Designing a minibinder against a plant syntaxin N-terminal domain

A tryptophan near the start of the chain is the most distinctive residue of this site, with a methionine and a phenylalanine close by on the same helix. The target is a syntaxin N-terminal domain-containing protein from a flowering plant (Magnoliopsida), and the binder is a 94-residue design with two helices. The structures and outcomes described here are all computed, so every statement about binding is a prediction.

Target sequence: MASPSDSWMREFNEASKLADDIGARIAERSSLPPSGPETQRHVSAIRRKITILGTRLDSLESLLAKLPTPLNIRGTLLCVGKE

Starting binder: MEDEEEREKEEREEERIRKIEELLEKLRRVMKKLKDVGKEIQRYPFSALKKKDKGKAEAWLKPKEMFKKLLRKAKKLIKKLKKLLRKEEKEKDD

Structure prediction before any mutation:
Amino acid sequence: MASPSDSWMREFNEASKLADDIGARIAERSSLPPSGPETQRHVSAIRRKITILGTRLDSLESLLAKLPTPLNIRGTLLCVGKE
Amino acid sequence: MEDEEEREKEEREEERIRKIEELLEKLRRVMKKLKDVGKEIQRYPFSALKKKDKGKAEAWLKPKEMFKKLLRKAKKLIKKLKKLLRKEEKEKDD
Repeated sequence: MASPSDSWMREFNEASKLADDIGARIAERSSLPPSGPETQRHVSAIRRKITILGTRLDSLESLLAKLPTPLNIRGTLLCVGKE
Repeated sequence: MEDEEEREKEEREEERIRKIEELLEKLRRVMKKLKDVGKEIQRYPFSALKKKDKGKAEAWLKPKEMFKKLLRKAKKLIKKLKKLLRKEEKEKDD
């Protein structure tokens, strides 16, 4: 059972990797013709990655809301994981 | 010499690609800020929060709220990008 902070960290790392990947794919696009089947396949792949990134950002928003914000966090942080 | 309609299609496509690249660059910058704030959240000392220090408790909330705002910005950019990328592949006429 993963704690909310562990889940948030996993999703954050995945989103970061995906964003870097999308950036790399965009740079590769500059080397392709403005149109054509190879370019269309490349754009479709970017579109799919952007859709996945959106889903991960939604998950991150939900996980962020579960992270503790109490003034007395020591014991509360452990209790959040038990819910 | 080429048909004026064909030339206009190419210009429209080039502008769409340029806009996509602009939005993707903005997304890249927002995600970079998300990474920085996220690392700050991961480094936040739980001991400072245990002591009920109002200043330290408020410092914990700052990166959380900033992360949330950056998430919203990223989601807006993704929504715009999804529209442009879908439009490039296919348009709804029916």

At the start, the binder's first helix runs past the target's Ile26, Ala19, Phe12 and Trp8, while its second follows the target's Leu64, Leu57, Ile50 and Arg47. Each variant is made from the best design so far and compared with it. Replacements are always in the binder.

The first variant has glutamate in place of both Lys35 and Gln42, and it ranks far lower. Originally, Lys35 lies against the target's Phe12 and Ser16 and forms a salt bridge with its Asp20, while Gln42 rests on its Trp8 and Met9. The variant has no reliable modelled placement. Acids may suit this greasy patch and its neighboring aspartate poorly, though the two effects cannot be separated.

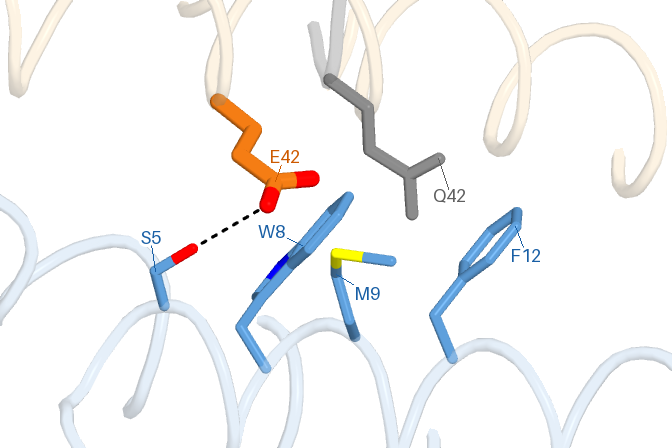
Glutamate in place of Gln42 near the target's Trp8, Met9 and Phe12, with the old side chain gray, the new one orange and target residues blue. Dashes in these pictures mark polar contacts in a single prediction; the text goes by what most predictions agree on, which may be fewer bonds.

Alanine in place of Lys50, with threonine in place of Lys64, also ranks far lower. Position 50 makes no lasting contact either way. Position 64 trades the target's Leu64 and Thr69 for its Leu71, and the binder's Trp60 loses a hydrogen bond to the backbone of target Pro68. The fit against this loop seems to be disturbed.

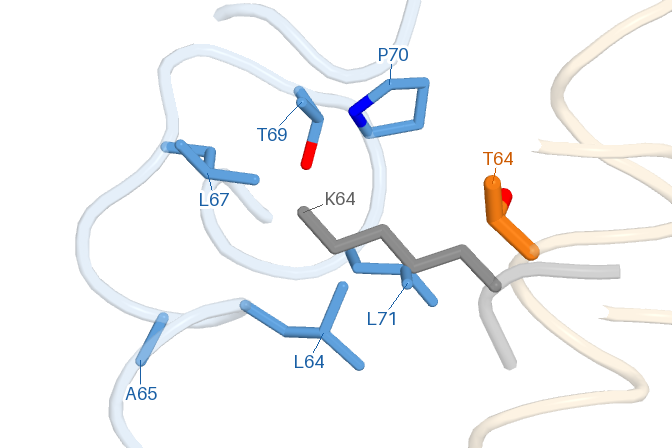
Threonine in place of Lys64, with the target's Leu64, Thr69 and Leu71.

With isoleucine in place of Leu34, aspartate in place of Ile41, alanine in place of Lys52 and valine in place of Ile78, the design ranks lower. Ile34 settles on the target's Phe12 and Ala52 grazes its Leu77, but Asp41 gives up target Trp8. Valine only skims the surface around target Ile50 and Gly54 that Ile78 covered, and the whole binder shifts. Lost hydrophobic packing is a plausible cause.

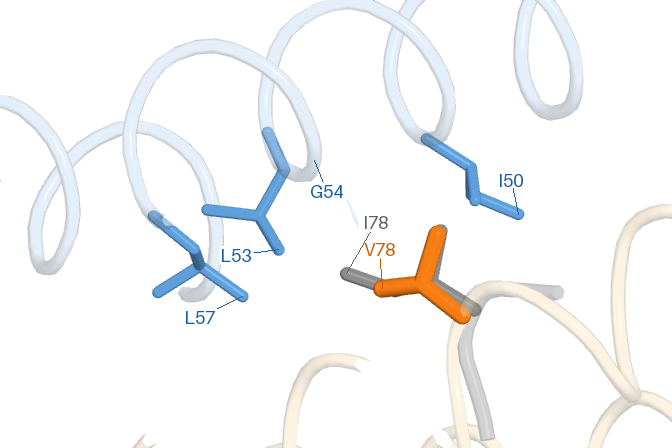
Valine in place of Ile78, with the target's Ile50, Leu53, Gly54 and Leu57.

The next variant has tyrosine in place of Lys35, alanine in place of Gln42, methionine in place of Lys64 and glutamine in place of Glu89. It ranks far lower. The first three original residues all lean on the target, and Lys35 supplies a salt bridge. With no dependable model of the new complex, the contacts cannot show which change matters.

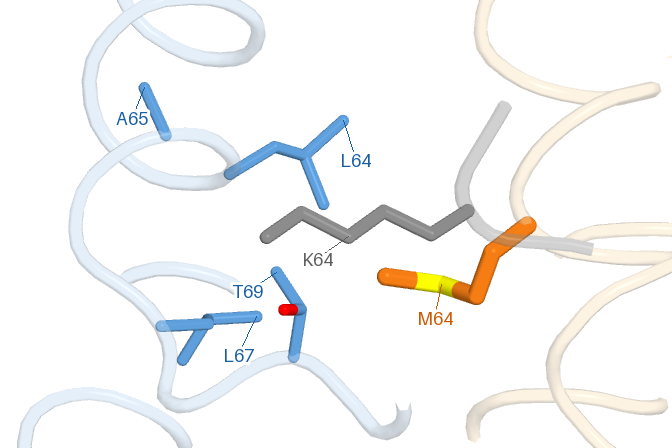
Methionine in place of Lys64, with the target's Leu64, Leu67 and Thr69.

Serine in place of Leu24 ranks higher and becomes the best design so far. Leucine sat on the target's Ile26, whereas serine only brushes that residue and Gly23. The binder's Ile20 takes over on target Ile26, and its Lys82 reaches target Ile50, although the Lys35 salt bridge and the Trp60 hydrogen bond disappear. A smaller side chain may let the helices settle more comfortably.

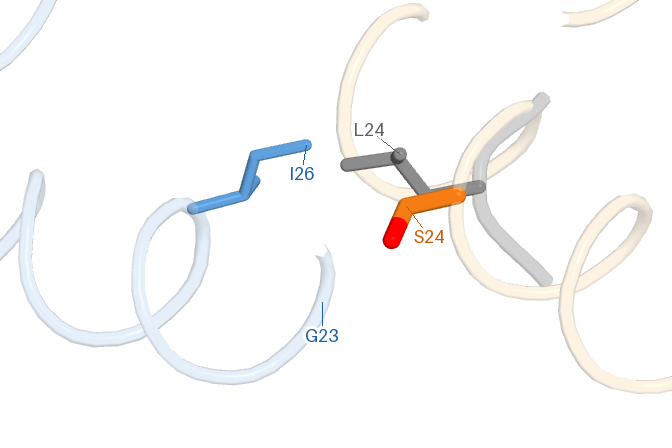
Serine in place of Leu24 near the target's Gly23 and Ile26, with the old binder laid onto the new pose.

Arginine in place of Phe46, lysine in place of Ala57, phenylalanine in place of Trp60 and aspartate in place of Glu88 together leave the ranking about level, and are not kept. Positions 46, 57 and 88 lose touch with the target, including the salt bridge to its Arg29. The ring at 60 moves from target Leu67 and Pro68 to Pro70. These outer contacts appear to be negotiable.

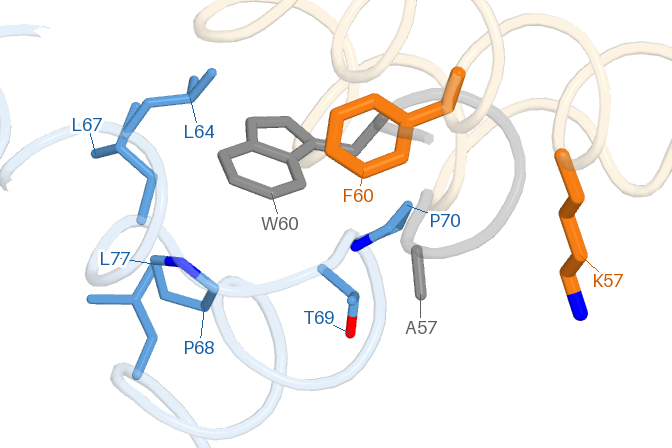
Phenylalanine in place of Trp60 and lysine in place of Ala57, with the target's Leu67, Pro68, Pro70 and Leu77.

A variant with lysine in place of Glu21, isoleucine in place of Leu27, glutamate in place of Lys64 and leucine in place of Lys82 ranks far lower. Beforehand, Glu21 and Leu27 hardly reach the target, Lys64 rests on its Leu64, and Lys82 hydrogen bonds to its Arg47 and Thr51. No convincing placement emerges afterwards, so the cause stays open.

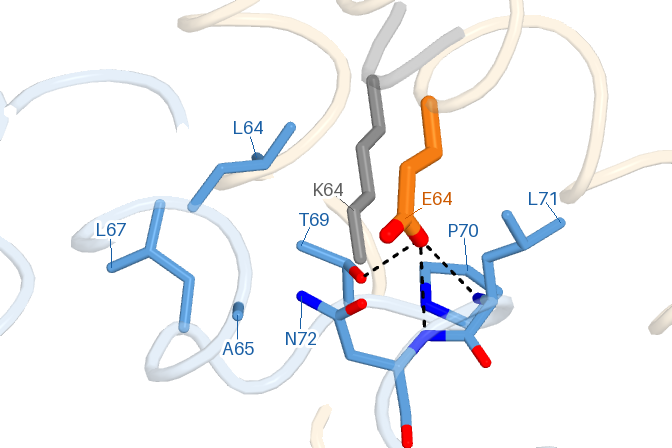
Glutamate in place of Lys64, with the target's Leu64, Leu67, Thr69 and Pro70.

On its own, aspartate in place of Glu88 ranks about the same and is not adopted. The shorter acid still pairs with the target's Arg29, so either length seems to serve.

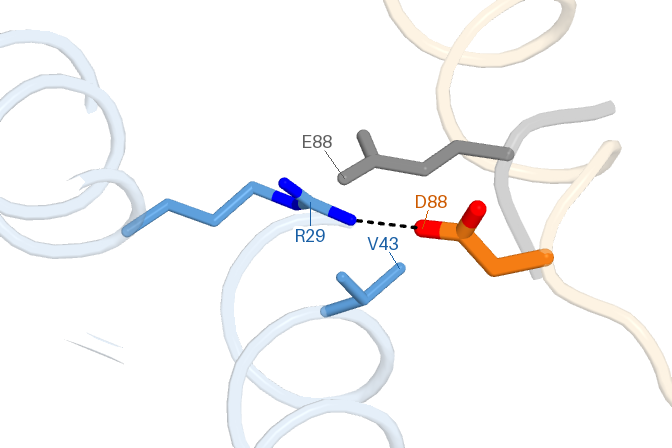
Aspartate in place of Glu88, with the target's Arg29 and Val43.

Glutamine in place of Lys35, valine in place of Ile41, tyrosine in place of Trp60 and threonine in place of Lys64 give a design that ranks lower. Gln35 gains the target's Phe12, and Tyr60 hydrogen bonds to the backbone of its Pro68. However, Val41 no longer reaches target Trp8, and position 64 leaves target Leu64 for Pro70. Uncovering the tryptophan may contribute, as it may have with aspartate at 41.

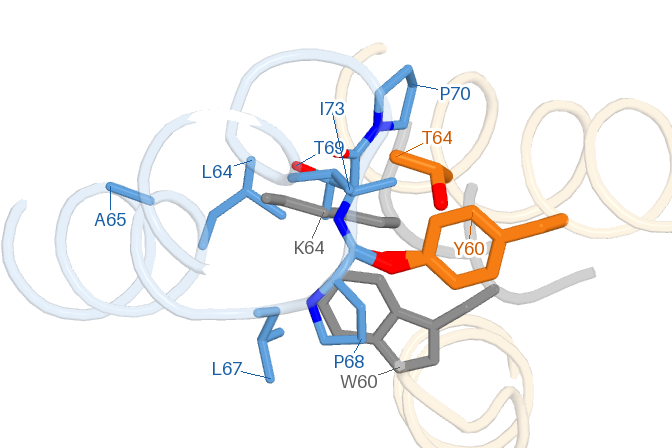
Tyrosine in place of Trp60 and threonine in place of Lys64, with the target's Leu64, Pro68, Pro70 and Ile73.

The ranking hardly moves with asparagine in place of Phe46, so phenylalanine stays. Its contact with the target's Pro4 goes, while the binder's Gln42 regains target Trp8. The ring at the tip of the site looks dispensable.

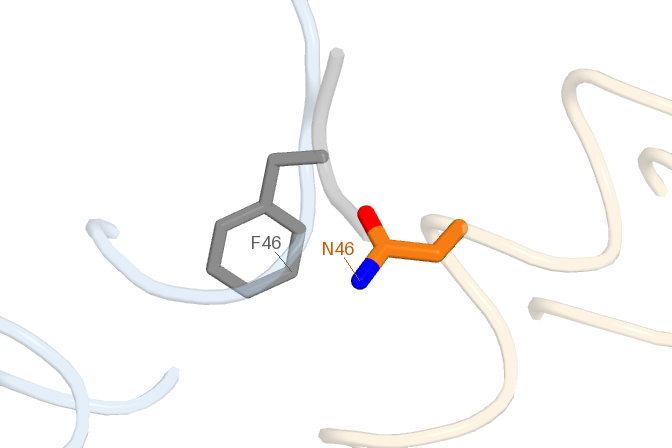
Asparagine in place of Phe46, with the old binder laid onto the new pose and no target residue close enough to draw.

With asparagine in place of Leu61 and glutamine in place of Leu71, the design ranks far lower. Leu61 had no persistent target contact, but the binder's Leu71 nestled against the target's Leu57, Leu60 and Glu61. The complex can no longer be modelled with confidence. A polar amide in that largely hydrophobic spot is the likelier cause, though asparagine could also weaken the binder's helix.

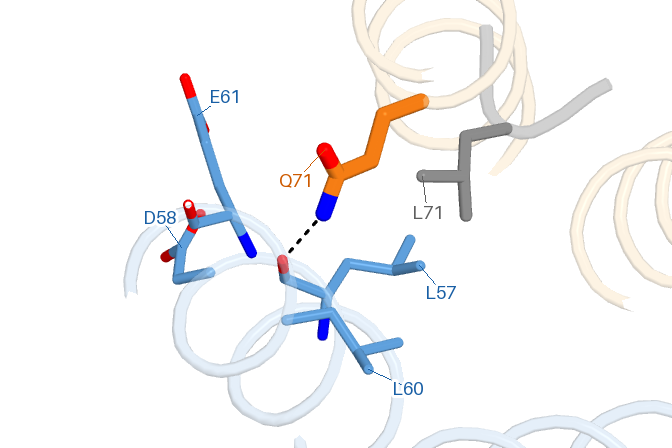
Glutamine in place of Leu71, with the target's Leu57, Asp58, Leu60 and Glu61.

Leucine in place of Gly38, together with glutamate in place of Pro45, ranks higher, and both are carried forward. Glycine left the target's Trp8 and Met9 almost untouched, whereas leucine presses against both and Phe12 as well. Glu45 merely grazes target Ser5. Filling a hydrophobic gap is the natural explanation, but removing a glycine and a proline could also steady the helix.

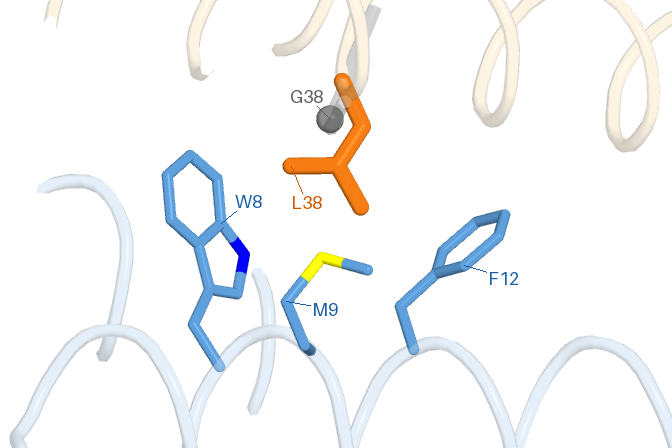
Leucine in place of Gly38, with the target's Trp8, Met9 and Phe12.

Leucine in place of Phe67 ranks about level and is set aside. Both side chains contact the target's Trp8 and Leu64, which suggests that hydrophobic bulk is enough here without an aromatic ring.

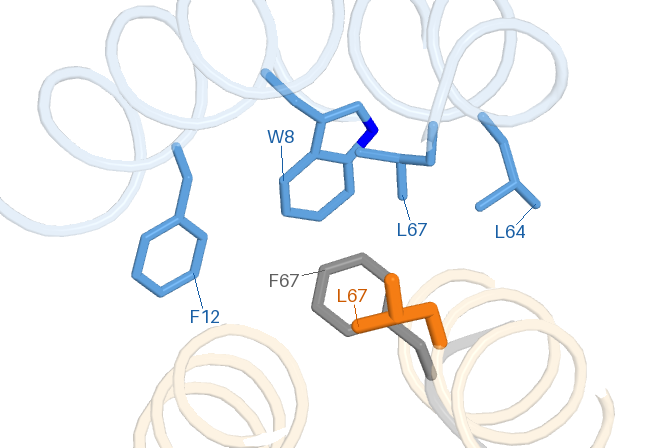
Leucine in place of Phe67, with the target's Trp8, Phe12, Leu64 and Leu67.

Next come lysine in place of Glu21, valine in place of Lys64, and leucine in place of both Lys82 and Lys92. This variant ranks higher and is now the best design so far. Lys21 keeps a hydrogen bond to the target's Ser30 and adds contact with its Ile26, while Val64 only brushes target Leu64. Leu82 gives up hydrogen bonding but still covers target Arg47 and Ile50, without setting a positive charge beside the arginine. Leu92 lies across target Ser35, Thr39, Gln40 and Val43, where lysine scarcely made contact.

The added packing and the relief of charge repulsion may both help. Lys21 and Leu82 also appeared in an earlier variant that ranked far lower, so their value may depend on what accompanies them.

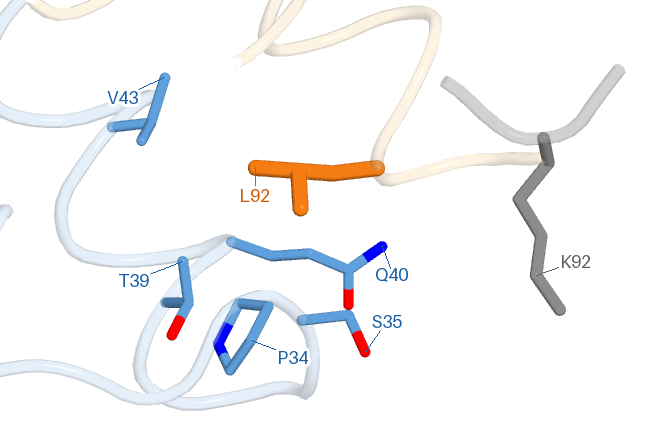
Leucine in place of Lys92 near the target's Ser35, Thr39, Gln40 and Val43, with the old binder laid onto the new pose.

Valine in place of Lys39 makes no real difference to the ranking and is not retained. Either residue just skims the target's Met9. A few contacts with the target's far end drop out, including binder Glu58 with target Arg74, at little apparent cost.

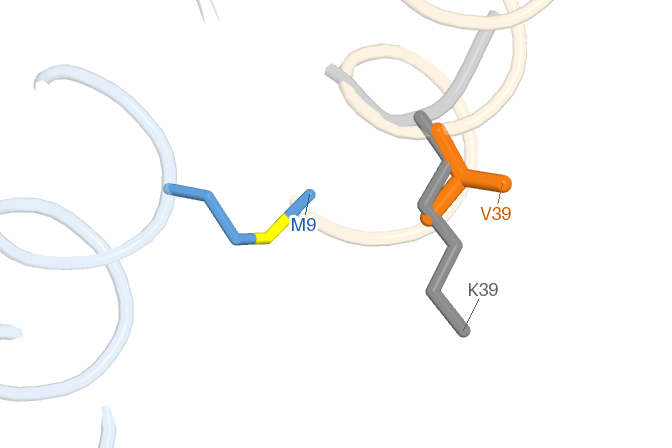
Valine in place of Lys39, with the target's Met9.

Isoleucine in place of Met31, with leucine in place of Glu89, ranks far lower. Methionine spans the target's Phe12, Ala15, Ala19 and Leu57, while the branched isoleucine keeps only Phe12 of these and turns to Ser16 and Leu53. Leu89 still touches the target but cannot keep the hydrogen bond to its Ser44 or the salt bridge with its Arg47. The binder's Arg86 also ends up near that arginine. Poorer shape fit and poorer charge pairing are both plausible.

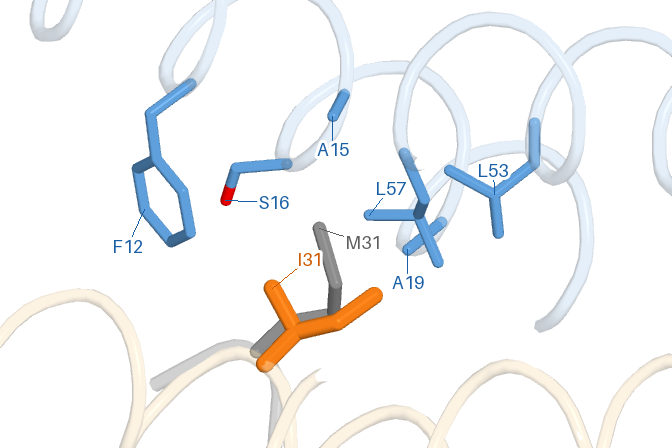
Isoleucine in place of Met31, with the target's Phe12, Ala15, Ser16, Ala19, Leu53 and Leu57.

A variant carrying tyrosine in place of Leu34 and tryptophan in place of Leu85 ranks far lower. Tyr34 touches the target's Phe12 just as leucine did. Trp85 keeps target Ile46, Arg47 and Ile50 and adds Ile26, Arg29 and Val43, yet the binder's Ile78 comes off target Ile50. The extra contacts do not explain the drop, and the large rings may be crowding the helices.

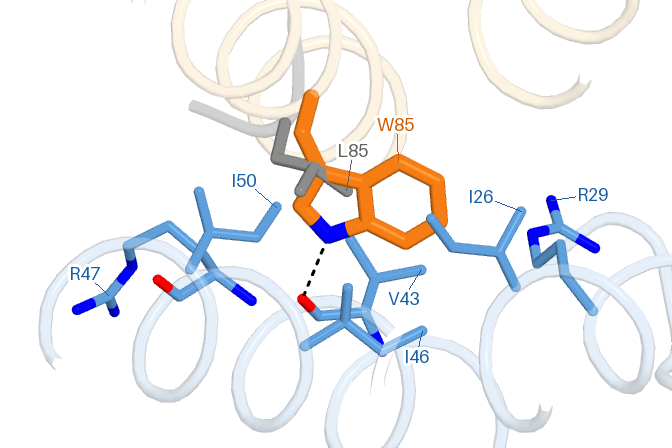
Tryptophan in place of Leu85, with the target's Ile26, Arg29, Val43, Ile46, Arg47 and Ile50.

With leucine in place of both Phe67 and Ala74, the design ranks about the same, and neither is kept. Position 67 stays on the target's Leu64, and Leu74 makes fuller contact with its Leu57. Meanwhile the binder's Met31, Leu38 and Ile41 lose target Leu57, Met9 and Trp8 respectively, so gains and losses may cancel.

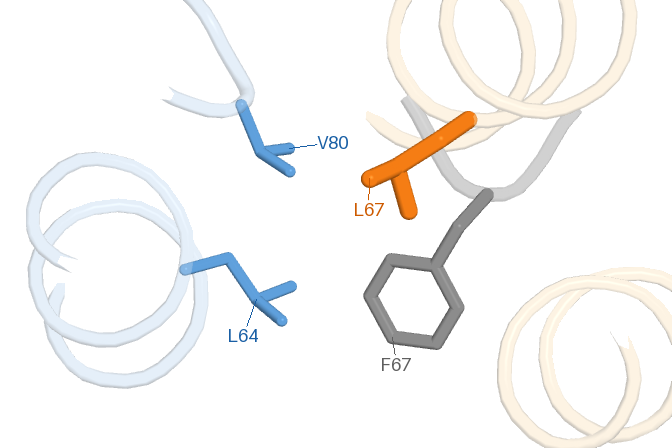
Leucine in place of Phe67, with the target's Leu64 and Val80.

The overall best design carries Lys21, Ser24, Leu38, Glu45, Val64, Leu82 and Leu92. It ranks far higher than the starting binder, and its interface is predicted with confidence.

Final binder: MEDEEEREKEEREEERIRKIKELSEKLRRVMKKLKDVLKEIQRYEFSALKKKDKGKAEAWLKPVEMFKKLLRKAKKLIKKLLKLLRKEEKELDD

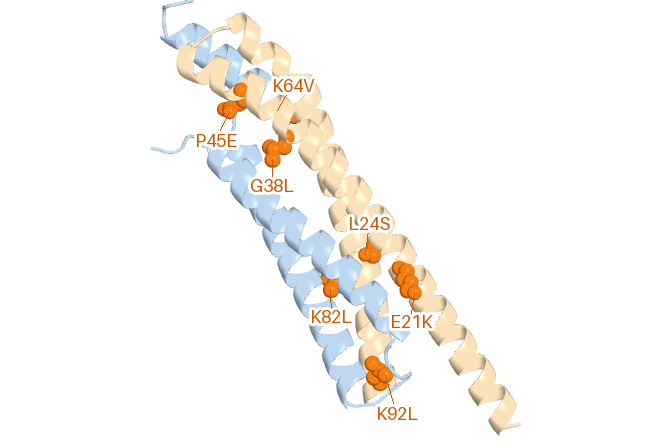
The whole final complex, with the target pale blue, the binder pale orange and the side chains that differ from the start as orange spheres.

For this target, the predictions favor a long strip of medium-sized hydrophobic side chains. The binder's Leu34, Leu38 and Ile41 cover the target's Trp8, Met9 and Phe12, and its flexible Met31 reaches from that patch to target Leu57. On the binder's second helix, Leu71, Ile78, Leu81, Leu82 and Leu85 follow the target from Leu57 to Ile46, and Leu92 extends the strip to target Thr39 and Val43. Binder position 67 accepts phenylalanine or leucine, and position 24 does better with serine than leucine.

Along the edges, the models favor complementary charges: binder Arg28 with target Asp20, binder Lys75 with target Asp58 and Glu61, and binder Glu89 with target Arg47. Binder positions 39, 46 and 88 tolerate the changes tried.

The predictions argue against acids facing the target's tryptophan patch, a polar residue at binder position 71, shorter side chains at 41 and 78, branching at 31 and large rings at 34 and 85. Each of these was tried alongside other replacements, so these warnings are inferences about the individual positions.